The site on this target, a GCN5-related N-acetyltransferase from Ktedonobacter, poses a problem of mixed chemistry. Arginines and glutamates lie among aromatic rings, prolines and aliphatic side chains, many of them on loops. A binder has to cover the nonpolar patches without leaving the neighbouring polar groups short of partners.

The target sequence is: MTQNQTVFEVHTVAVEDTYVLRQSVLRPMQSLAECAYPEDHEPETLHAGCYLDGQLVGVGTIFREKREGSEAPSGWRVRGMAVSPEARGSGCGGSVLEVLLAHAEKHSPQEETFEVWCNGRVNVEGFYQRYGFQRYGDIFDVPPIGLHVVMVRHTQL

The starting design, a 67-residue minibinder, is: MTRFEEVVRIAGPILREVIRAVRQTYEGEEMLEESARRVWEKLAARGVDLSDVTMGQIKAMVLNQFD

Backbone model:
Amino acid sequence: MTQNQTVFEVHTVAVEDTYVLRQSVLRPMQSLAECAYPEDHEPETLHAGCYLDGQLVGVGTIFREKREGSEAPSGWRVRGMAVSPEARGSGCGGSVLEVLLAHAEKHSPQEETFEVWCNGRVNVEGFYQRYGFQRYGDIFDVPPIGLHVVMVRHTQL
Amino acid sequence: MTRFEEVVRIAGPILREVIRAVRQTYEGEEMLEESARRVWEKLAARGVDLSDVTMGQIKAMVLNQFD
């Protein structure tokens, strides 16, 4: 072995595969059954997962939802971004997000702009900023899960 | 899809409507509690069977809207 690299694979997953990480990372106070989202089964919803040495270590979901007050013709929302602690800093979360963003691009008309947004936890705002998201509006508290801010990414024609 | 996932799916538009309205007046824990109360009422008004659903589960649905 002459080279040390983090090796991970990213691809779509079934929604049921996301629940363990949604629960353990985002909602440890909830049961697995309580970690479902309303849009999980919509036709254009995509769930993506990152595998490190065959183990699922990151997930994320994208689906159609316009941000309230947006002037964009259409919008996509990212939810359920969860990376296990042992995979933080590996690039796994970013690779999941890239798959989600590619999905939005693929399923949006080329002649229209669209918006991707999330309620980002403030402590990972920098992660979203690296992928072209910008803060919109004020920080708000959501006890017990903490401080959030809307993060918005606009496409260019 | 489980029975609870079905209730969550039906609740999606209600969750969005309720949270938007409640956040105009309430913050934090009070926002969570008032949102859950209104979501329960609106689901019941639509005839959704809530006999096996707890208020804690409705609060989880509300909380999940924030990621």
């Amino acid at each position: 072995m002459t080279q040390n690299q983090t090796v991970f694979e990213v691809h779509t997953v079934a929604v049921e595969d996301t629940y363990v990480l949604r629960q353990s990372v985002l909602r440890p106070m909830q049961s697995l059954a309580e970690c479902a989202y309303p849009e999980d089964h919509e036709p254009e919803t995509l769930h993506a997962g990152c595998y490190l040495d065959g183990q699922l270590v990151g997930v994320g979901t994208i689906f159609r939802e316009k941000r309230e007050g947006s002037e964009a013709p259409s919008g996509w929302r990212v939810r359920g971004m969860a990376v296990s602690p042992e995979a933080r800093g590996s690039g796994c979360g970013g690779s999941v997000l890239e798959v989600l963003l590619a999905h939005a691009e693929k399923h949006s008309p080329q002649e229209e702009t669209f918006e991707v947004w999330c309620n980002g936890r403030v402590n990972v705002e920098g992660f979203y900023q690296r992928y072209g998201f910008q803060r919109y509006g004020d920080i708000f508290d959501v006890p017990p899960i903490g401080l959030h801010v809307v993060m918005v990414r606009h496409t260019q024609l | 899809m489980t029975r609870f996932e079905e209730v969550v799916r039906i609740a999606g538009p209600i969750l969005r409507e309720v949270i938007r309205a409640v956040r105009q007046t309430y913050e934090g824990e009070e926002m969570l509690e008032e949102s859950a109360r209104r979501v329960w009422e609106k689901l019941a008004a639509r005839g959704v069977d809530l006999s096996d659903v707890t208020m804690g589960q409705i609060k989880a649905m509300v909380l999940n809207q924030f990621d």

All structures and binding outcomes here come from computation, and none has been measured. The binder meets the target mainly through helix 1, helix 3 and its two terminal residues. Every swap is in the binder, and each mutant is built on the best design so far and compared with it.

The first mutant combines Gly28 to Ser, in a loop, with Glu29 to Gln, in helix 2, and ranks worse. Ser28 rests against the target's Pro143, which glycine only grazed, while Gln29 has no lasting contact. Further away, helix 3 loses packing on the target's Ile145 and Phe140, which may outweigh the local gain.

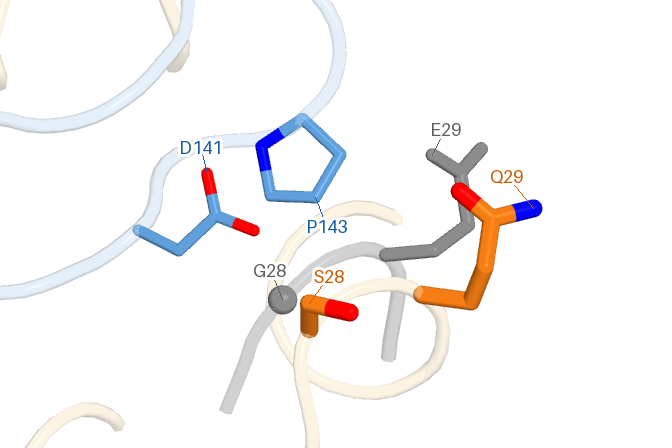
Gly28 to Ser and Glu29 to Gln near the target's Asp141 and Pro143, with old side chains gray, new ones orange and target residues blue. Here and below, any dashes link polar atoms that lie close in one sampled model; some don't hold up in repeat predictions, and the text doesn't count them.

Phe4 to Leu in helix 1, together with Gln65 to His in helix 3, ranks better. Leucine lies against the target's Ala33 as phenylalanine did, and His65 keeps the hydrogen bond from its backbone to the target's Arg77. The contacts do not explain the gain, and neither swap can be credited alone. Both are carried forward.

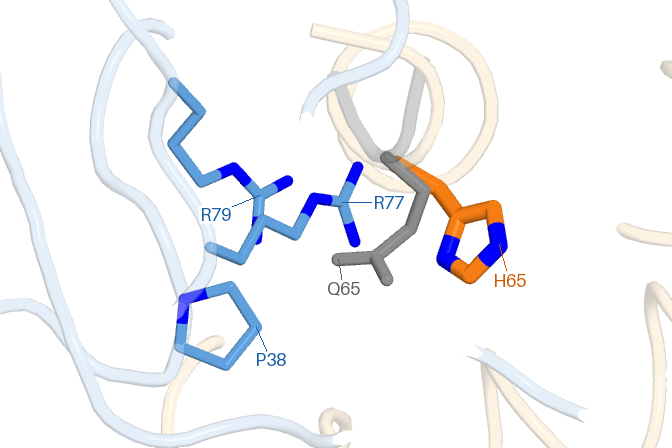
Gln65 to His beside the target's Pro38, Arg77 and Arg79.

With Glu5 to Val and Arg23 to Ile, both in helix 1, the design ranks worse. Valine removes a negative charge from beside the target's Glu16, but also gives up the hydrogen bond to the target's Tyr19. Ile23 loses arginine's faint contact with the target's Phe140. The missing hydrogen bond is a plausible cost, though the pairing leaves this open.

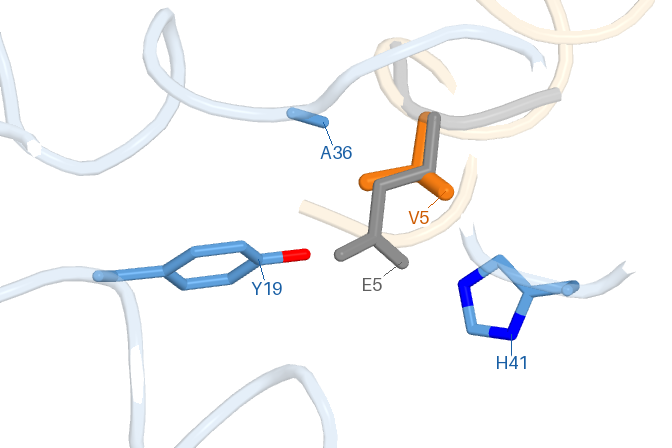
Glu5 to Val near the target's Tyr19, Ala36 and His41.

Leu4 to Ala, on its own, ranks worse. Leucine reaches the target's Ala33, whereas alanine makes no steady contact. A methyl group is probably too short to cover this small nonpolar patch.

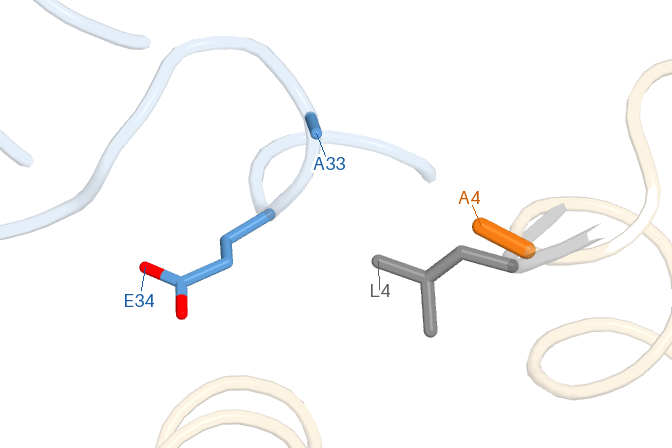
Leu4 to Ala opposite the target's Ala33 and Glu34.

The next mutant pairs Gly28 to Glu with Phe66 to Met, in helix 3, and it ranks worse. Glu28 settles against the target's Asp141 and Pro143, bringing two acids together. Met66 keeps contact with the target's Val142 and gains a backbone hydrogen bond to its Asn119, but loses the packing on its Phe140. Either the like charges or the lost ring could be responsible.

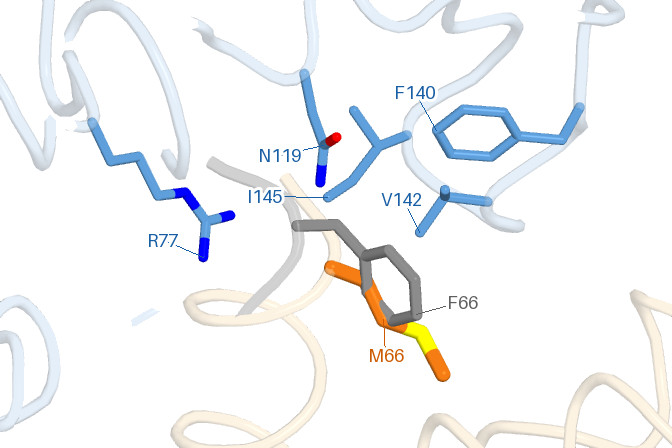
Phe66 to Met among the target's Asn119, Phe140, Val142 and Ile145.

Combining Glu5 to Gln with Gln57 to Lys, in helix 3, gives a mutant that ranks worse. Gln5 retains the hydrogen bond to the target's Tyr19 while shedding the charge near its Glu16. Lys57 lies against the target's Glu34, as glutamine did, without forming a salt bridge. Both swaps look sensible electrostatically, and the contacts leave the decline unexplained.

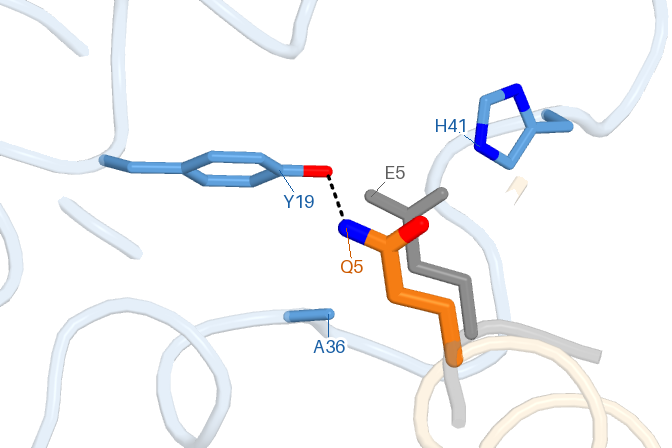
Glu5 to Gln near the target's Tyr19, Ala36 and His41.

Met1 to Ser at the N-terminus, with Asn64 to Ile in helix 3, ranks far worse. Serine loses methionine's contact with the target's His41. Asn64 hydrogen-bonds to the target's Arg27 and Gln30 and to the backbone of its Glu34 and Ala36. Isoleucine packs into the same place, but its side chain cannot make those bonds. Stranding these polar groups is the likely main cost, although the swap is not tested alone.

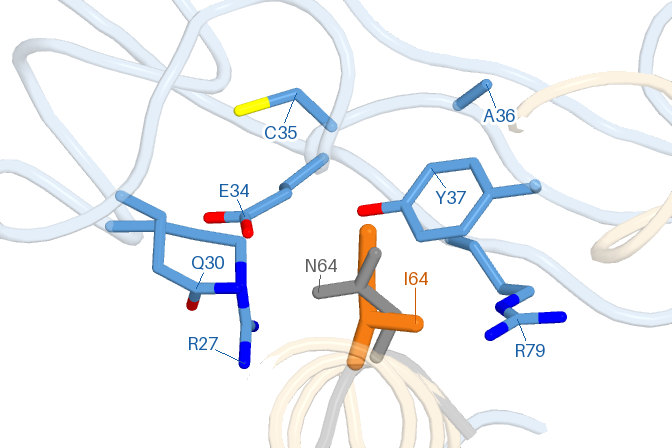
Asn64 to Ile among the target's Arg27, Gln30, Glu34, Ala36 and Tyr37.

The single swap Phe66 to Ala ranks far worse. Alanine still touches the target's Val142 and makes a backbone hydrogen bond to its Asn119, but cannot reach its Phe140. The binder's Leu63 also loses its backbone bond to the target's Arg27. The ring appears to supply nonpolar contact that matters greatly to predicted binding.

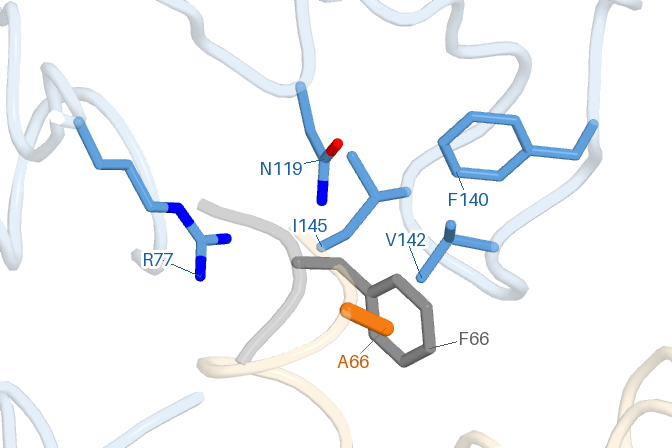
Phe66 to Ala among the target's Asn119, Phe140, Val142 and Ile145.

Arg9 to Ala, in helix 1, ranks about the same. Both residues only brush the target's Pro38, so the long charged side chain seems to add little. The best design so far keeps arginine.

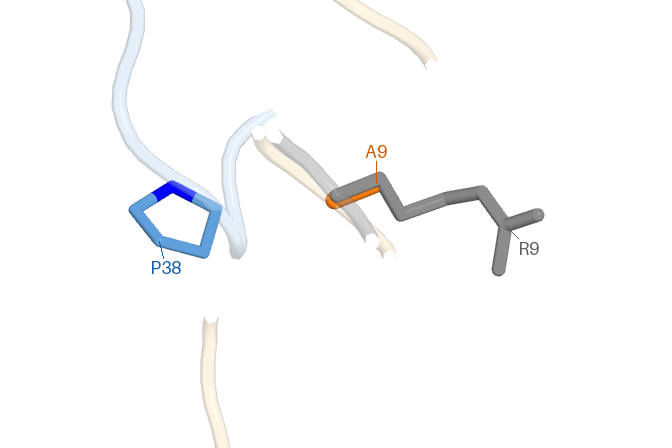
Arg9 to Ala near the target's Pro38.

A mutant carrying Met1 to Ile and, at the C-terminus, Asp67 to Leu ranks worse. Isoleucine makes only slight contact with the target's His41, where methionine packed. In the best design so far, Asp67 forms a salt bridge with the target's Arg27 and hydrogen bonds to its Tyr37 and Arg77. Leucine trades these for packing on the target's Arg27, Ile145 and His148. Either end of the binder could account for the drop.

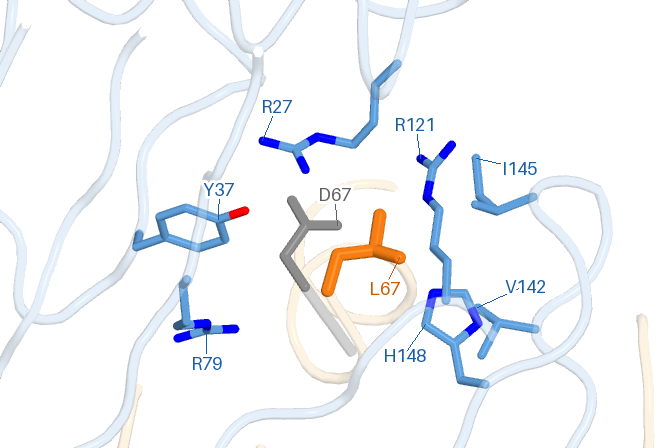
Asp67 to Leu among the target's Arg27, Tyr37, Ile145 and His148.

Asp67 to Leu alone also ranks worse, so this swap is costly even with Met1 in place. The same polar bonds give way to the same packing, and the binder's Leu63 again loses its bond to the target's Arg27. This arginine-lined spot seems to prefer a carboxylate to added hydrophobic surface.

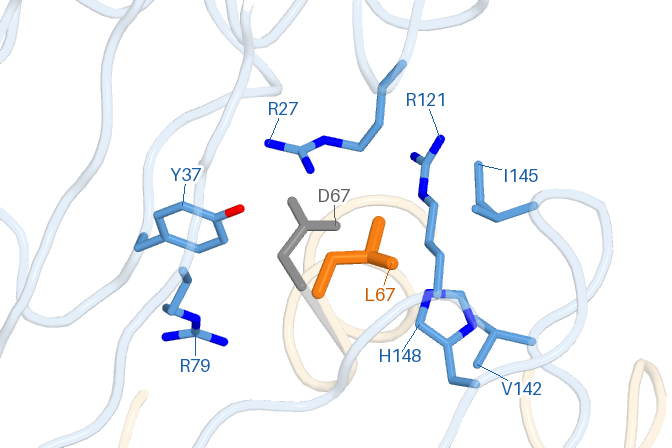
Asp67 to Leu, as a single swap, beside the target's Arg27, Tyr37, Ile145 and His148.

With Phe66 to Ile, the mutant ranks worse. Like methionine and alanine, isoleucine touches the target's Val142 and bonds through its backbone to Asn119, yet misses Phe140. Hydrophobicity alone is apparently insufficient, and the reach or flat face of a ring may be needed.

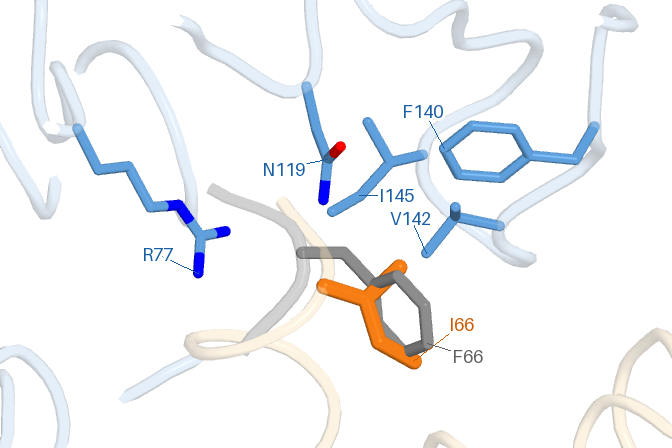
Phe66 to Ile among the target's Asn119, Phe140, Val142 and Ile145.

Leu4 to Asn plus Arg16 to Leu, both in helix 1, ranks far worse. Asn4 replaces packing on the target's Ala33 with a hydrogen bond to that residue's backbone. Leu16 forfeits the salt bridge to the target's Glu39 and most of the contact with its Glu65, while Phe66 slips off the target's Phe140. Losing both a nonpolar contact and a charge pair could explain the size of the fall, but their shares are unknown.

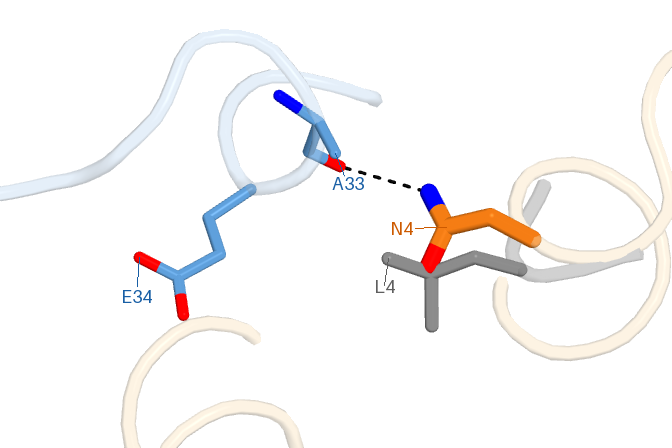
Leu4 to Asn opposite the target's Ala33 and Glu34.

Arg9 to Ser with Leu63 to Met, in helix 3, ranks worse. Serine stays at the fringe of the target's Pro38. Met63 keeps the backbone bond to the target's Arg27, but its side chain moves from the target's Pro144 to its Met29 and Ile145. Since position 9 tolerates alanine, methionine is the likelier cause, though serine's weaker preference for helices could contribute.

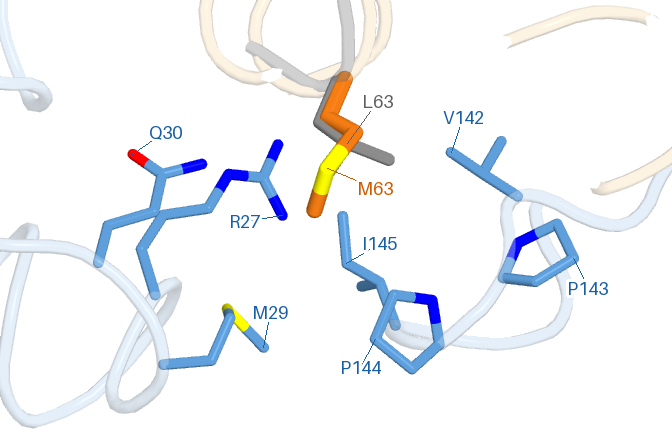
Leu63 to Met near the target's Arg27, Met29, Pro144 and Ile145.

Phe66 to Trp ranks better. Tryptophan packs against both Phe140 and Val142 of the target, as phenylalanine did, and the binder's Asp67 gains a backbone hydrogen bond to the target's Arg79. The broader ring probably covers this strand surface more fully, which fits the poorer results of every nonaromatic residue tried here. Trp66 joins Leu4 and His65 in the best design so far.

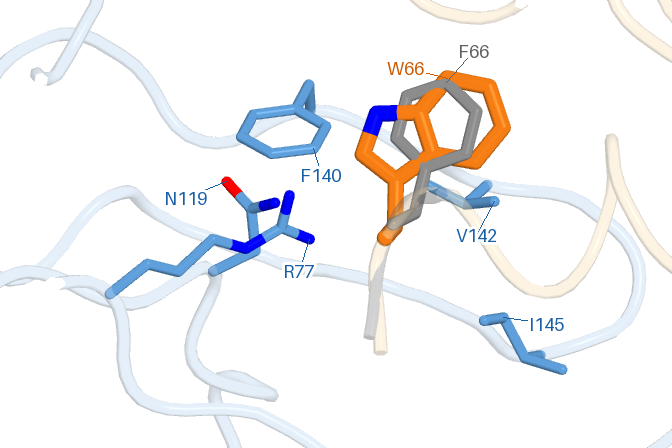
Phe66 to Trp among the target's Asn119, Phe140, Val142 and Ile145.

Val8 to Leu, in helix 1, ranks far worse. Leucine keeps valine's contacts with the target's Tyr37 and Pro38 and adds its Ala36, and the binder's Arg9 finds a salt bridge with the target's Glu42. However, the binder's Asn64 no longer packs on Tyr37. The longer side chain may crowd this loop and disturb its fit against helix 3, so more contact need not mean stronger predicted binding.

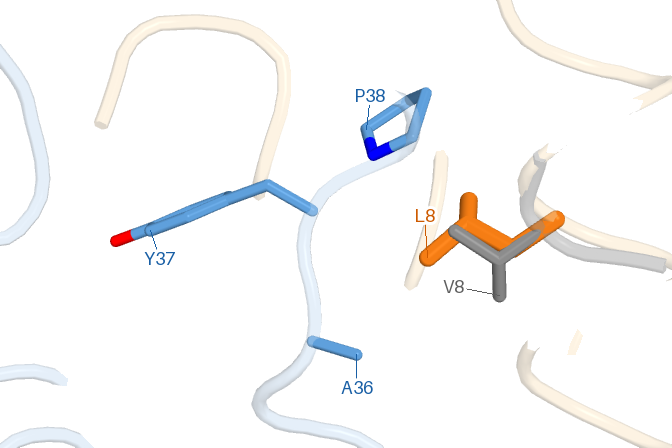
Val8 to Leu against the target's Ala36, Tyr37 and Pro38.

Gly12 to Lys in helix 1, with Ala60 to Asn in helix 3, ranks far worse. Where glycine skimmed the target's Pro38, lysine packs on it and forms salt bridges with the target's Glu39 and Glu65. Asn60 keeps alanine's contacts with the target's Gln30 and Glu34 and adds a hydrogen bond to the latter. Meanwhile, the binder's Arg16, Leu63 and Asn64 lose their links to the target's Glu39, Arg27 and Tyr37, respectively. Extra bulk at either position may be displacing established interactions.

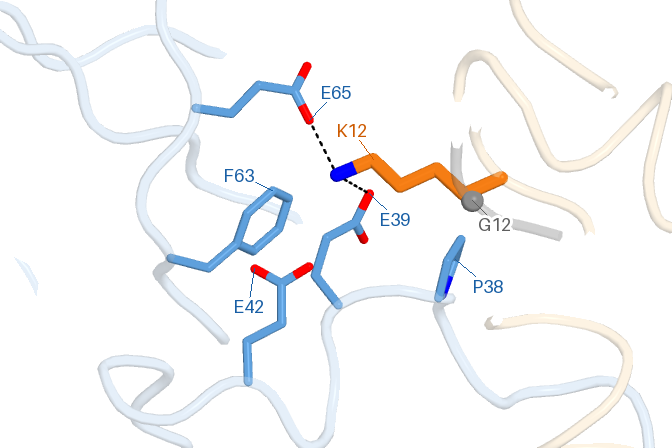
Gly12 to Lys near the target's Pro38, Glu39 and Glu65.

The best design overall carries Phe4 to Leu, Gln65 to His and Phe66 to Trp. It ranks better than the start, and its interface is predicted with confidence.

Its sequence is: MTRLEEVVRIAGPILREVIRAVRQTYEGEEMLEESARRVWEKLAARGVDLSDVTMGQIKAMVLNHWD

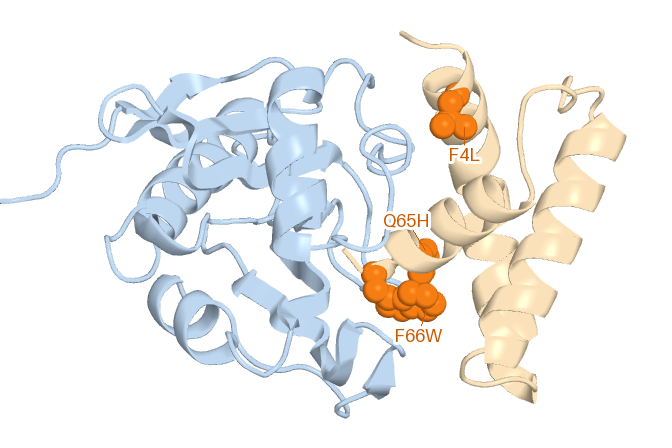
The final complex, with the target pale blue, the binder pale orange and the side chains that differ from the start shown as orange spheres.

The predictions favor a binder whose C-terminal end joins aromatic packing to a polar network. Position 66 wants a large ring across the target's Phe140 and Val142, with tryptophan the best tried. Position 67 suits an aspartate facing the target's Arg27 and Tyr37, and position 64 appears to need asparagine's hydrogen bonds to the target's Arg27, Gln30 and nearby loop backbone. His65 binds the target's Arg77 and Arg79 through its backbone, so its side-chain preference is less clear.

On helix 1, the predictions favor a nonpolar residue long enough to reach the target's Ala33 from position 4, and a compact valine at position 8 against its Tyr37 and Pro38. Paired swaps give weaker support for keeping Met1, Glu5, Arg16 and Leu63, and for leaving Gly12 and Ala60 small, while position 9 tolerates alanine. The changes to avoid are removing the ring at 66, putting hydrophobic side chains at 64 or 67, and adding bulk against the target's loop around Tyr37, even when it brings new contacts.